# Tuning a nanobody against a Bacillota NUDIX protein

The target was a NUDIX domain-containing protein from Bacillota, possibly just one domain of it. The site combined a loop, helical surface and neighbouring strands, and the binder was a 113-residue nanobody (VHH).

Target sequence: MNIDSIYKKFKNRNIKPEGRCIDSAVLIPIIERNNKLHILFEIRSKKLNTQPGEICFPGGKIEKYETPLESSIRETCEELNIDKSNIKIIGQTDYILTPFNLIIFPFIGQIKNIEFDNINFNSDEVDSIFTVPLQYFLNNSPDVYYIKTKLEIFEDFPFHKIQNGRFYNFRVGTYPIYFYEYKNYIIWGITARIVNNFVNILNKNI

Starting nanobody: DVQLVESGGGLVQPGGSLRLSCAASESIENIISVAWYRQGPGEQRELVAVIDLLGYTRYADSVKGRFTISRDNAKNMVYLLMSNLRPEDTAVYYCNRDKRGPWGQGTQVTVSS

Computed backbone of the complex, before any changes:
Amino acid sequence: MNIDSIYKKFKNRNIKPEGRCIDSAVLIPIIERNNKLHILFEIRSKKLNTQPGEICFPGGKIEKYETPLESSIRETCEELNIDKSNIKIIGQTDYILTPFNLIIFPFIGQIKNIEFDNINFNSDEVDSIFTVPLQYFLNNSPDVYYIKTKLEIFEDFPFHKIQNGRFYNFRVGTYPIYFYEYKNYIIWGITARIVNNFVNILNKNI
Amino acid sequence: DVQLVESGGGLVQPGGSLRLSCAASESIENIISVAWYRQGPGEQRELVAVIDLLGYTRYADSVKGRFTISRDNAKNMVYLLMSNLRPEDTAVYYCNRDKRGPWGQGTQVTVSS
């Protein structure tokens, strides 16, 4: 190994997060109802293995060679049984880094040329859909609760090799969890975090 | 539908560079993505690179670090800059809208010593 080999290895790299991360994309669907803007949400099918019955946006894992935007659109079309022509991309919010090796890319899309009541969603993936007026989120801040993140250390950890052994003071993090309540819907966790960020961006314009 | 026309192919020596162009007949601002594909002799068409309307890109593993896709909305153009070309890059190159639009005639790239 010489210095020229090192230069060649680090020139023109595609920089990504170190380690293994799952990249996901979602669409924040904006739909007009009675001349007012609403955000569309899904309730996940109770048949699903992961997070059954939870409130979420359309979306999923980004496939190989798929861009995040392409993923958000494909998943939305599959889950809501709509066509690409029903979606006009507005833009994107900030992406979300989670403490669980999950990166989420939220995009904003207008649902056009189909009424909410006529959306025939894919019942294998979606239990139901609902909307919340955008104005509700503009007028109502989420409740915030904090959780602590602690390391769970396996029995084979070599405590004898580190300063203070078993008394080593590992860092503890805190992580905010947001909650919105609309009628009897509880929108919380990552979905609420995405909504909160979206609304904060809207409110930055004075 | 928007017509895409490929150009810029040619004969190049190994290690050389070439820039392919994808010209659109209308504005590309509403096209979700434009992707370059290639098809070698007797092979299936394979994805090379994609750029979407927000500027995100993806590359096939075989071309990462050597090829760069870019998009000029003002000129309705998408480009594929190919560097450090290898004989295995020899193919007809196609650009395609939304990964499902009609195929054009393509542009031939030949990498030969």
């Amino acid at each position: 190994m010489n210095i020229d080999s090192i230069y060649k290895k680090f020139k023109n790299r595609n920089i990504k997060p170190e380690g293994r991360c799952i990249d996901s994309a979602v669409l924040i669907p904006i739909i007009e109802r009675n001349n007012k803007l609403h955000i569309l949400f899904e309730i996940r099918s109770k048949k699903l293995n992961t997070q059954p019955g939870e409130i979420c946006f359309p979306g999923g894992k980004i496939e190989k060679y798929e861009t995040p935007l392409e993923s958000s659109i494909r998943e939305t079309c599959e889950e809501l049984n709509i066509d690409k022509s029903n979606i006009k991309i507005i833009g994107q919010t900030d992406y979300i880094l989670t403490p669980f090796n999950l990166i989420i890319f939220p995009f904003i899309g207008q649902i056009k040329n189909i009424e909410f009541d006529n959306i025939n969603f894919n019942s294998d993936e979606v239990d139901s859909i609902f909307t919340v007026p955008l104005q509700y989120f503009l007028n109502n801040s989420p409740d915030v609760y904090y959780i602590k993140t602690k390391l769970e250390i396996f029995e084979d950890f070599p405590f004898h090799k580190i300063q203070n052994g078993r008394f080593y003071n590992f860092r503890v993090g805190t992580y905010p969890i947001y909650f919105y309540e609309y009628k009897n819907y509880i929108i919380w966790g990552i979905t609420a975090r995405i909504v909160n960020n979206f609304v904060n961006i809207l409110n930055k314009n004075i | 539908d928007v017509q895409l026309v490929e150009s810029g192919g040619g004969l190049v020596q190994p290690g050389g560079s070439l820039r392919l162009s994808c010209a659109a007949s209308e504005s590309i601002e509403n096209i979700i993505s434009v992707a370059w594909y290639r098809q070698g002799p007797g092979e299936q068409r394979e994805l090379v690179a994609v750029i979407d309307l927000l500027g995100y890109t993806r590359y096939a593993d075989s071309v990462k670090g050597r090829f760069t896709i870019s998009r000029d909305n003002a000129k309705n153009m998408v480009y594929l800059l190919m560097s450090n070309l290898r004989p295995e890059d020899t193919a007809v190159y196609y650009c395609n809208r939304d990964k499902r639009g009609p195929w054009g005639q393509g542009t031939q790239v030949t990498v030969s010593s």

On the target, the loop supplied K64 through T67, the helices P68, L69, E70, I73 and K84, and the strands I89, G91, Q92, F105 and F107. Numbering is sequential along each chain, not by an antibody scheme. All structures and outcomes here are model predictions, and experiments might disagree.

Every change was made in the nanobody, and each mutant was compared with its parent, the best design up to that point.

## 1. D52E

D52, in CDR2, hydrogen-bonded to target T67 and lay against T67 and L69. Benchmarked against the parent, D52E ranked far lower for predicted binding and was dropped. No reliable pose emerged. Glutamate keeps the charge, but its extra carbon probably pushed the carboxylate out of position for T67.

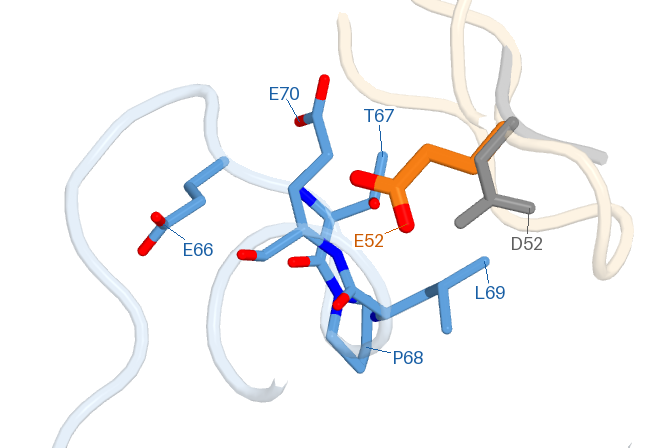
D52E overlaid on the parent's pose near target T67 and L69, with the old side chain gray, the new one orange and target residues blue. In every panel, a dashed line is a polar contact in that particular model; only those that persist from model to model count as bonds in the text.

## 2. V50N

V50, also in CDR2, rested on target T67. The modelled complex with V50N was likely much looser than the parent's, so valine stayed. The binding mode became uncertain, perhaps because a polar amide is a poor substitute for a snug nonpolar contact.

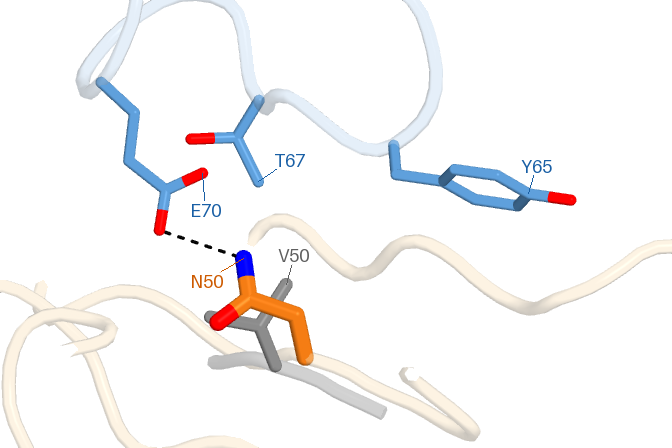
V50N beside target Y65, T67 and E70.

## 3. D52I

This change put a branched hydrocarbon where D52 met target T67 and L69. Its predicted effect was strongly unfavorable, and it was discarded. There was no dependable pose to inspect. Isoleucine might suit L69, but it cannot hydrogen-bond to the T67 hydroxyl.

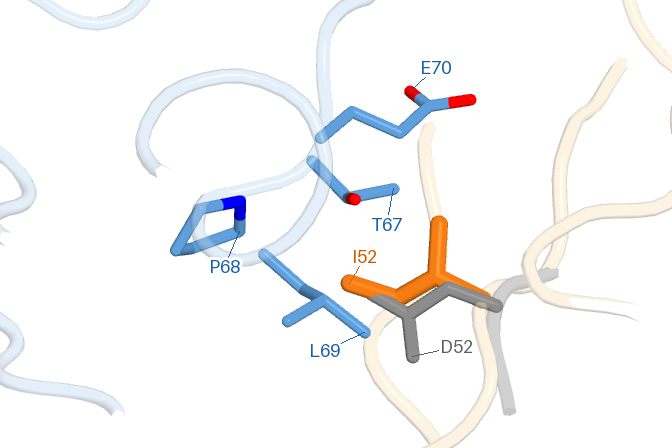
D52I placed on the parent's pose, with target T67 through E70.

## 4. D52G

Here the side chain contacting target T67 and L69 was removed altogether. In this binder, D52G sharply reduced predicted binding and was not kept. The model found no convincing placement. With longer, nonpolar and absent side chains all faring badly, aspartate's particular reach and polarity seemed to matter.

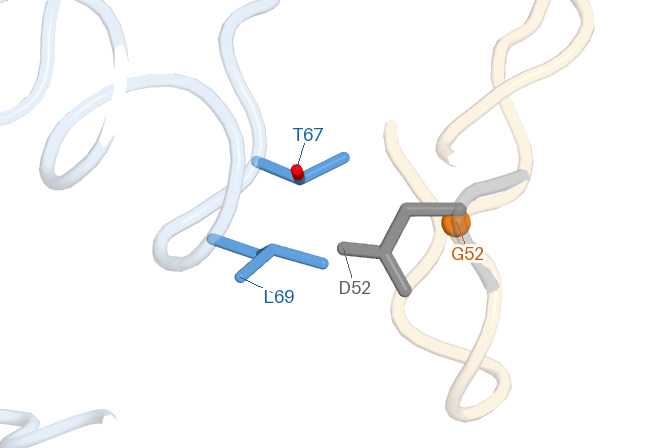
D52G superimposed on the parent's pose near target T67 and L69.

## 5. V50A

V50A trimmed the valine that touched target T67. Against the parent, it ranked far lower for computed binding and was set aside. Its pose was unresolved. Alanine is nonpolar but small, so together with V50N this suggested a need for both hydrophobicity and enough bulk.

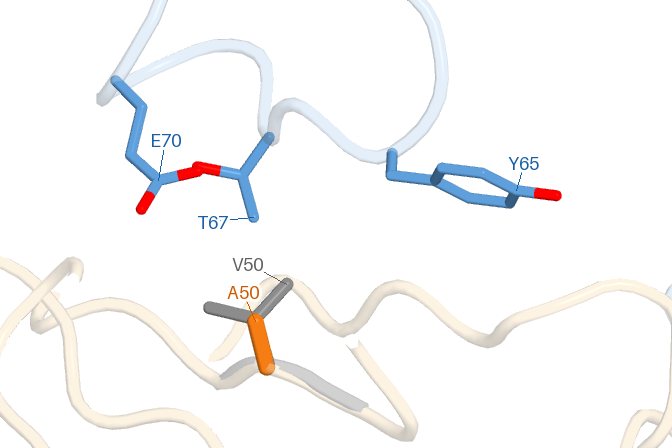
V50A laid onto the parent's pose among target Y65, T67 and E70.

## 6. I32S

I32, in CDR1, leaned on target I73. The complex with I32S was predicted to be much looser, and the parent stood. No trustworthy arrangement was found. A small polar serine presumably could not cover the hydrophobic surface of I73.

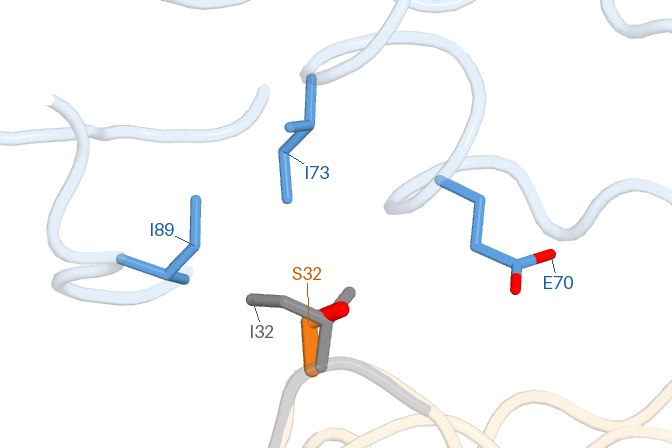
I32S overlaid on the parent's pose, with target E70, I73 and I89.

## 7. L53M

L53, in CDR2, touched target L69. The predicted effect of L53M was favorable, and this mutant became the parent. M53 kept L69 and also reached target I89. Its longer, flexible side chain probably covered more of the hydrophobic patch without crowding it.

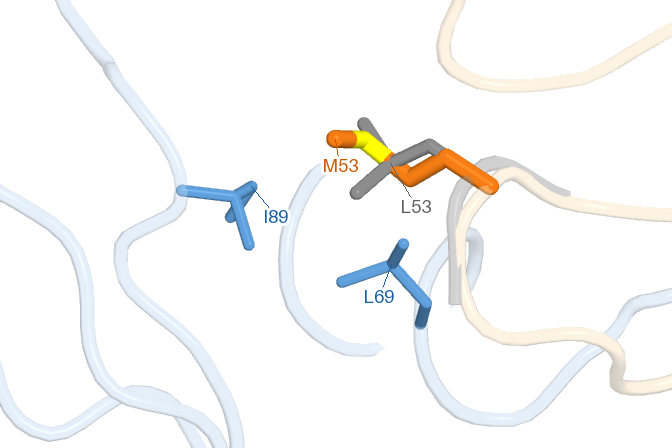
L53M next to target L69 and I89.

## 8. I32Y

This change put an aromatic ring in place of the isoleucine contacting target I73. I32Y reduced predicted binding and was not carried forward. Y32 nevertheless touched target I73, K84 and I89, and hydrogen-bonded to the backbones of K84 and I87. Those contacts did not explain the loss, though accommodating the ring may have carried a cost.

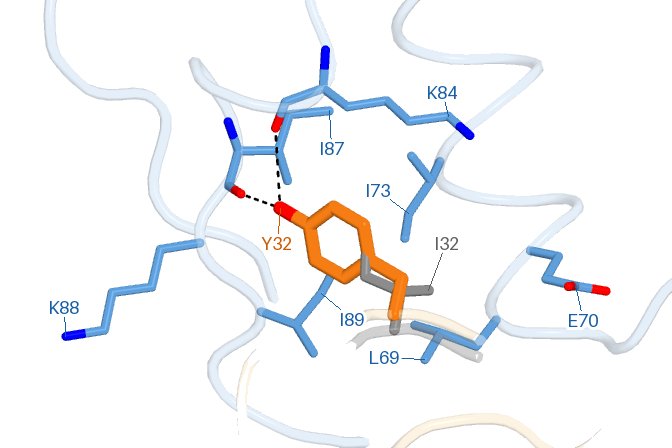
I32Y amid target residues including I73, K84, I87 and I89.

## 9. S33W+Y56R+Y59I

S33, in CDR1, hydrogen-bonded to target E70. In CDR2, Y56 lay against target T67, P68, Q92, F105 and F107 and hydrogen-bonded to Q92, while Y59 only grazed target Y65. Compared with the parent, the triple mutant ranked far lower for predicted binding and was dropped. It had no reliable pose. Crowding at 33 or losing the ring at 56 could have been responsible, but the changes were not separated.

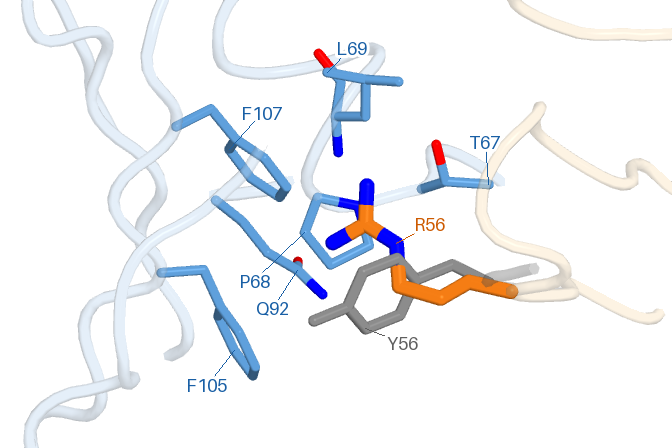
Y56R on the parent's pose, near target P68, Q92, F105 and F107.

## 10. L54H

L54, in CDR2, sat against target L69, Q92 and F107. The modelled complex with L54H was likely far looser, so leucine remained. No clear binding mode emerged. Histidine's polar ring was probably a poor match for the greasy surface of L69 and F107.

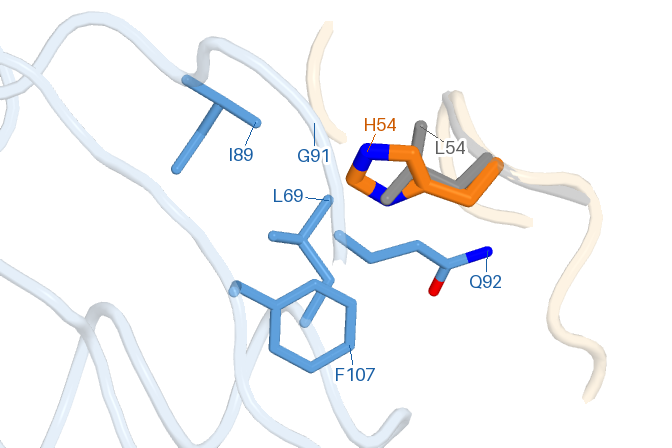
L54H superimposed on the parent's pose beside target L69, Q92 and F107.

## 11. S33D

S33D replaced the serine that contacted and hydrogen-bonded to target E70. The computed effect on binding was strongly unfavorable, and the change was rejected. The nanobody could not be placed with confidence. Aspartate likely removed a hydrogen-bond donor while putting a negative charge beside another.

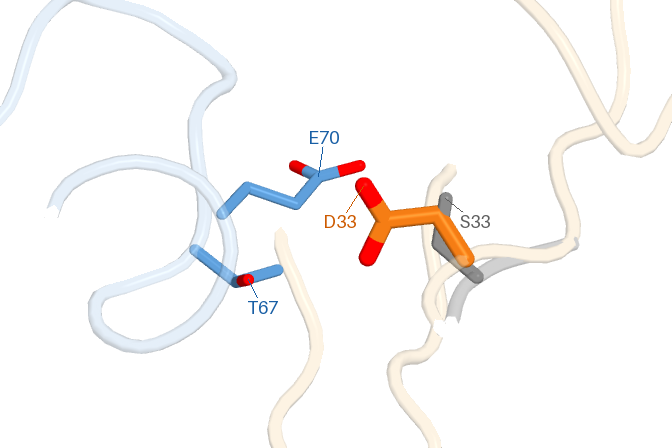
S33D laid onto the parent's pose near target T67 and E70.

## 12. T57I

T57, in CDR2, had no persistent contact with the target. T57I left predicted binding about the same, and the parent was retained. I57 made no lasting contact either, which probably explained the indifference.

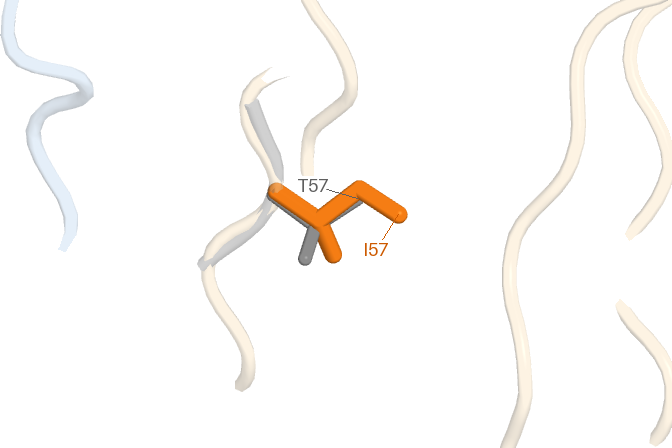
T57I, with no target residue near enough to draw.

## 13. R100E

R100, in CDR3, sat close to target K84, positive charge against positive charge. Benchmarked against the parent, R100E ranked higher for predicted binding and became the new parent. E100 formed a salt bridge with K84, so the gain plausibly came from turning repulsion into attraction.

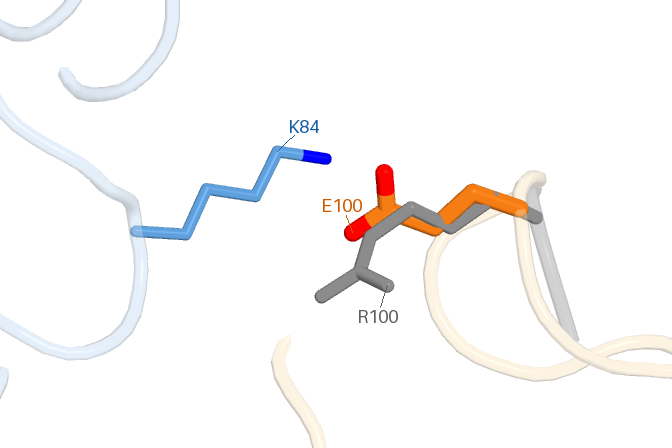
R100E and target K84.

## 14. D52E+L54Q+K99S

D52 hydrogen-bonded to target T67, and L54 contacted target L69, Q92 and F107. K99, in CDR3, made a salt bridge with target E70 and a hydrogen bond to the target's Y65 backbone. The complex with all three changes was expected to be much looser, and none was kept. No credible pose was found. D52E had already been damaging alone, so the result said little about the other two.

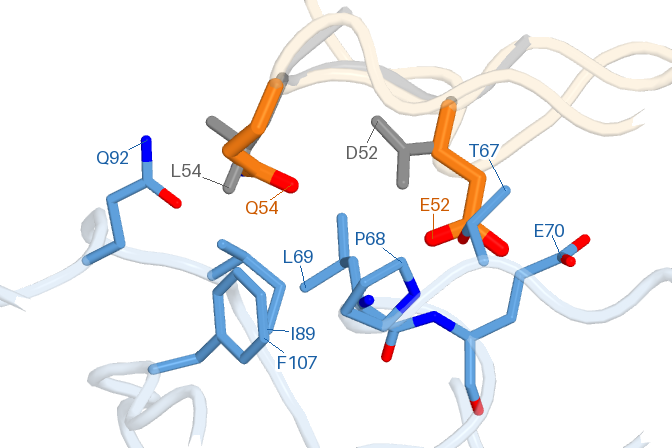
D52E and L54Q overlaid on the parent's pose, near target T67, L69, Q92 and F107.

## 15. L54F+T57I+K99R

L54 lay against target L69, Q92 and F107, T57 just brushed target T67, and K99 engaged target E70 and the Y65 backbone. The combined effect on predicted binding was favorable, and this mutant took over as parent.

F54 kept leucine's contacts and added target I89 and G91. R99 preserved the salt bridge and backbone hydrogen bond, while I57 had no steady partner. Elsewhere, nanobody I32 gained contacts with target L69 and I89, and framework D61 hydrogen-bonded to target Y65. A larger hydrophobic ring filling the patch was a plausible explanation, but neither L54F nor K99R was tested alone.

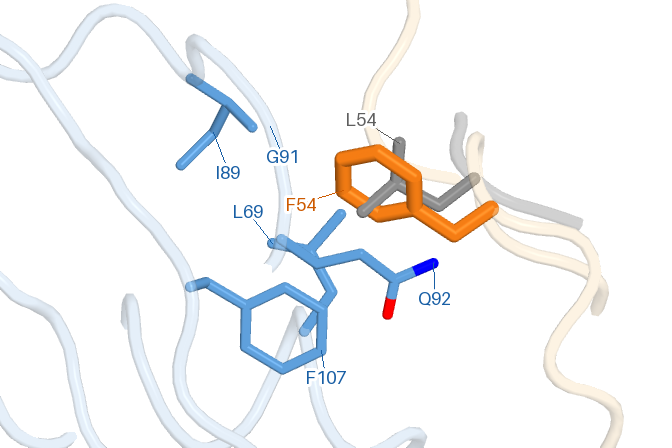
L54F against target L69, I89, G91, Q92 and F107.

## 16. S33F

This change put a bulky ring in place of the serine hydrogen-bonded to target E70. S33F greatly reduced predicted binding, so the parent stayed. F33 still touched E70, but the hydrogen bond was gone, as was the salt bridge from nanobody E100 to target K84. The ring may have nudged the interface out of register. Like S33D, it pointed to the value of a small donor here.

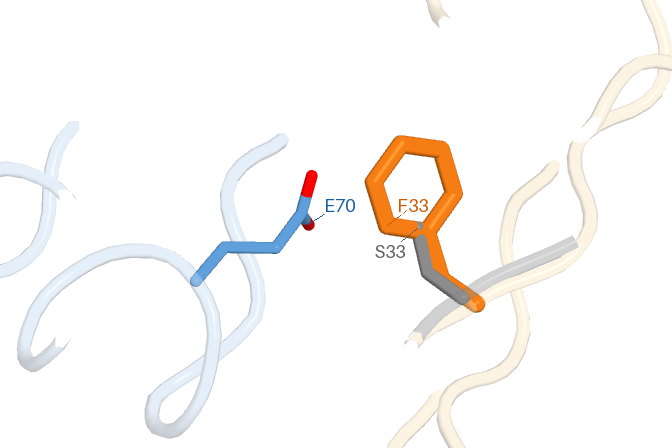
S33F beside target E70.

## What the predictions favor

The best design was mutant 15, carrying L53M+L54F+T57I+K99R+R100E. It ranked far above the starting nanobody for predicted binding, with a confidently modelled interface.

Final sequence: DVQLVESGGGLVQPGGSLRLSCAASESIENIISVAWYRQGPGEQRELVAVIDMFGYIRYADSVKGRFTISRDNAKNMVYLLMSNLRPEDTAVYYCNRDREGPWGQGTQVTVSS

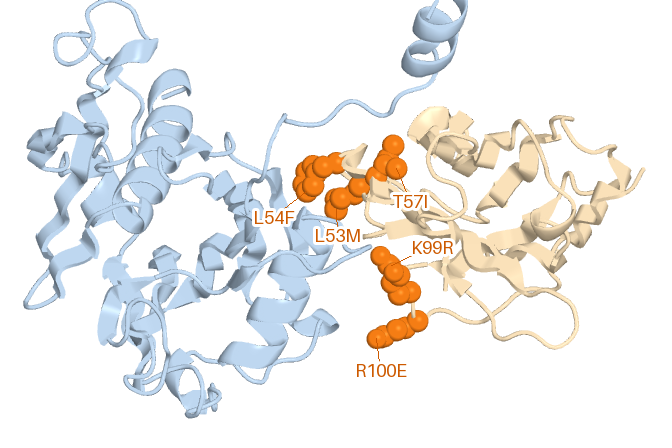
The final complex, with the target pale blue, the nanobody pale orange and side chains differing from the start shown as orange spheres.

The predictions favored hydrophobic coverage of target L69, I73, I89 and F107, supplied by nanobody I32, M53 and F54. Y56 extended that coverage to target P68 and F105, though it was never changed alone. Around target T67 and E70, they favored small, precisely fitting side chains: V50 for packing, and D52 and S33 for hydrogen bonds.

Charges were best paired with their opposites, as with nanobody E100 facing target K84. R99 facing target E70 and D61 facing target K64 fit that pattern, although their contributions were not isolated. Position 57 accepted either threonine or isoleucine.

The things to avoid, by these predictions, were replacing D52, small or polar substitutes at 32 and 50, histidine at 54, and bulk or negative charge at 33. Tyrosine at 32 also showed that extra contacts need not mean better predicted binding.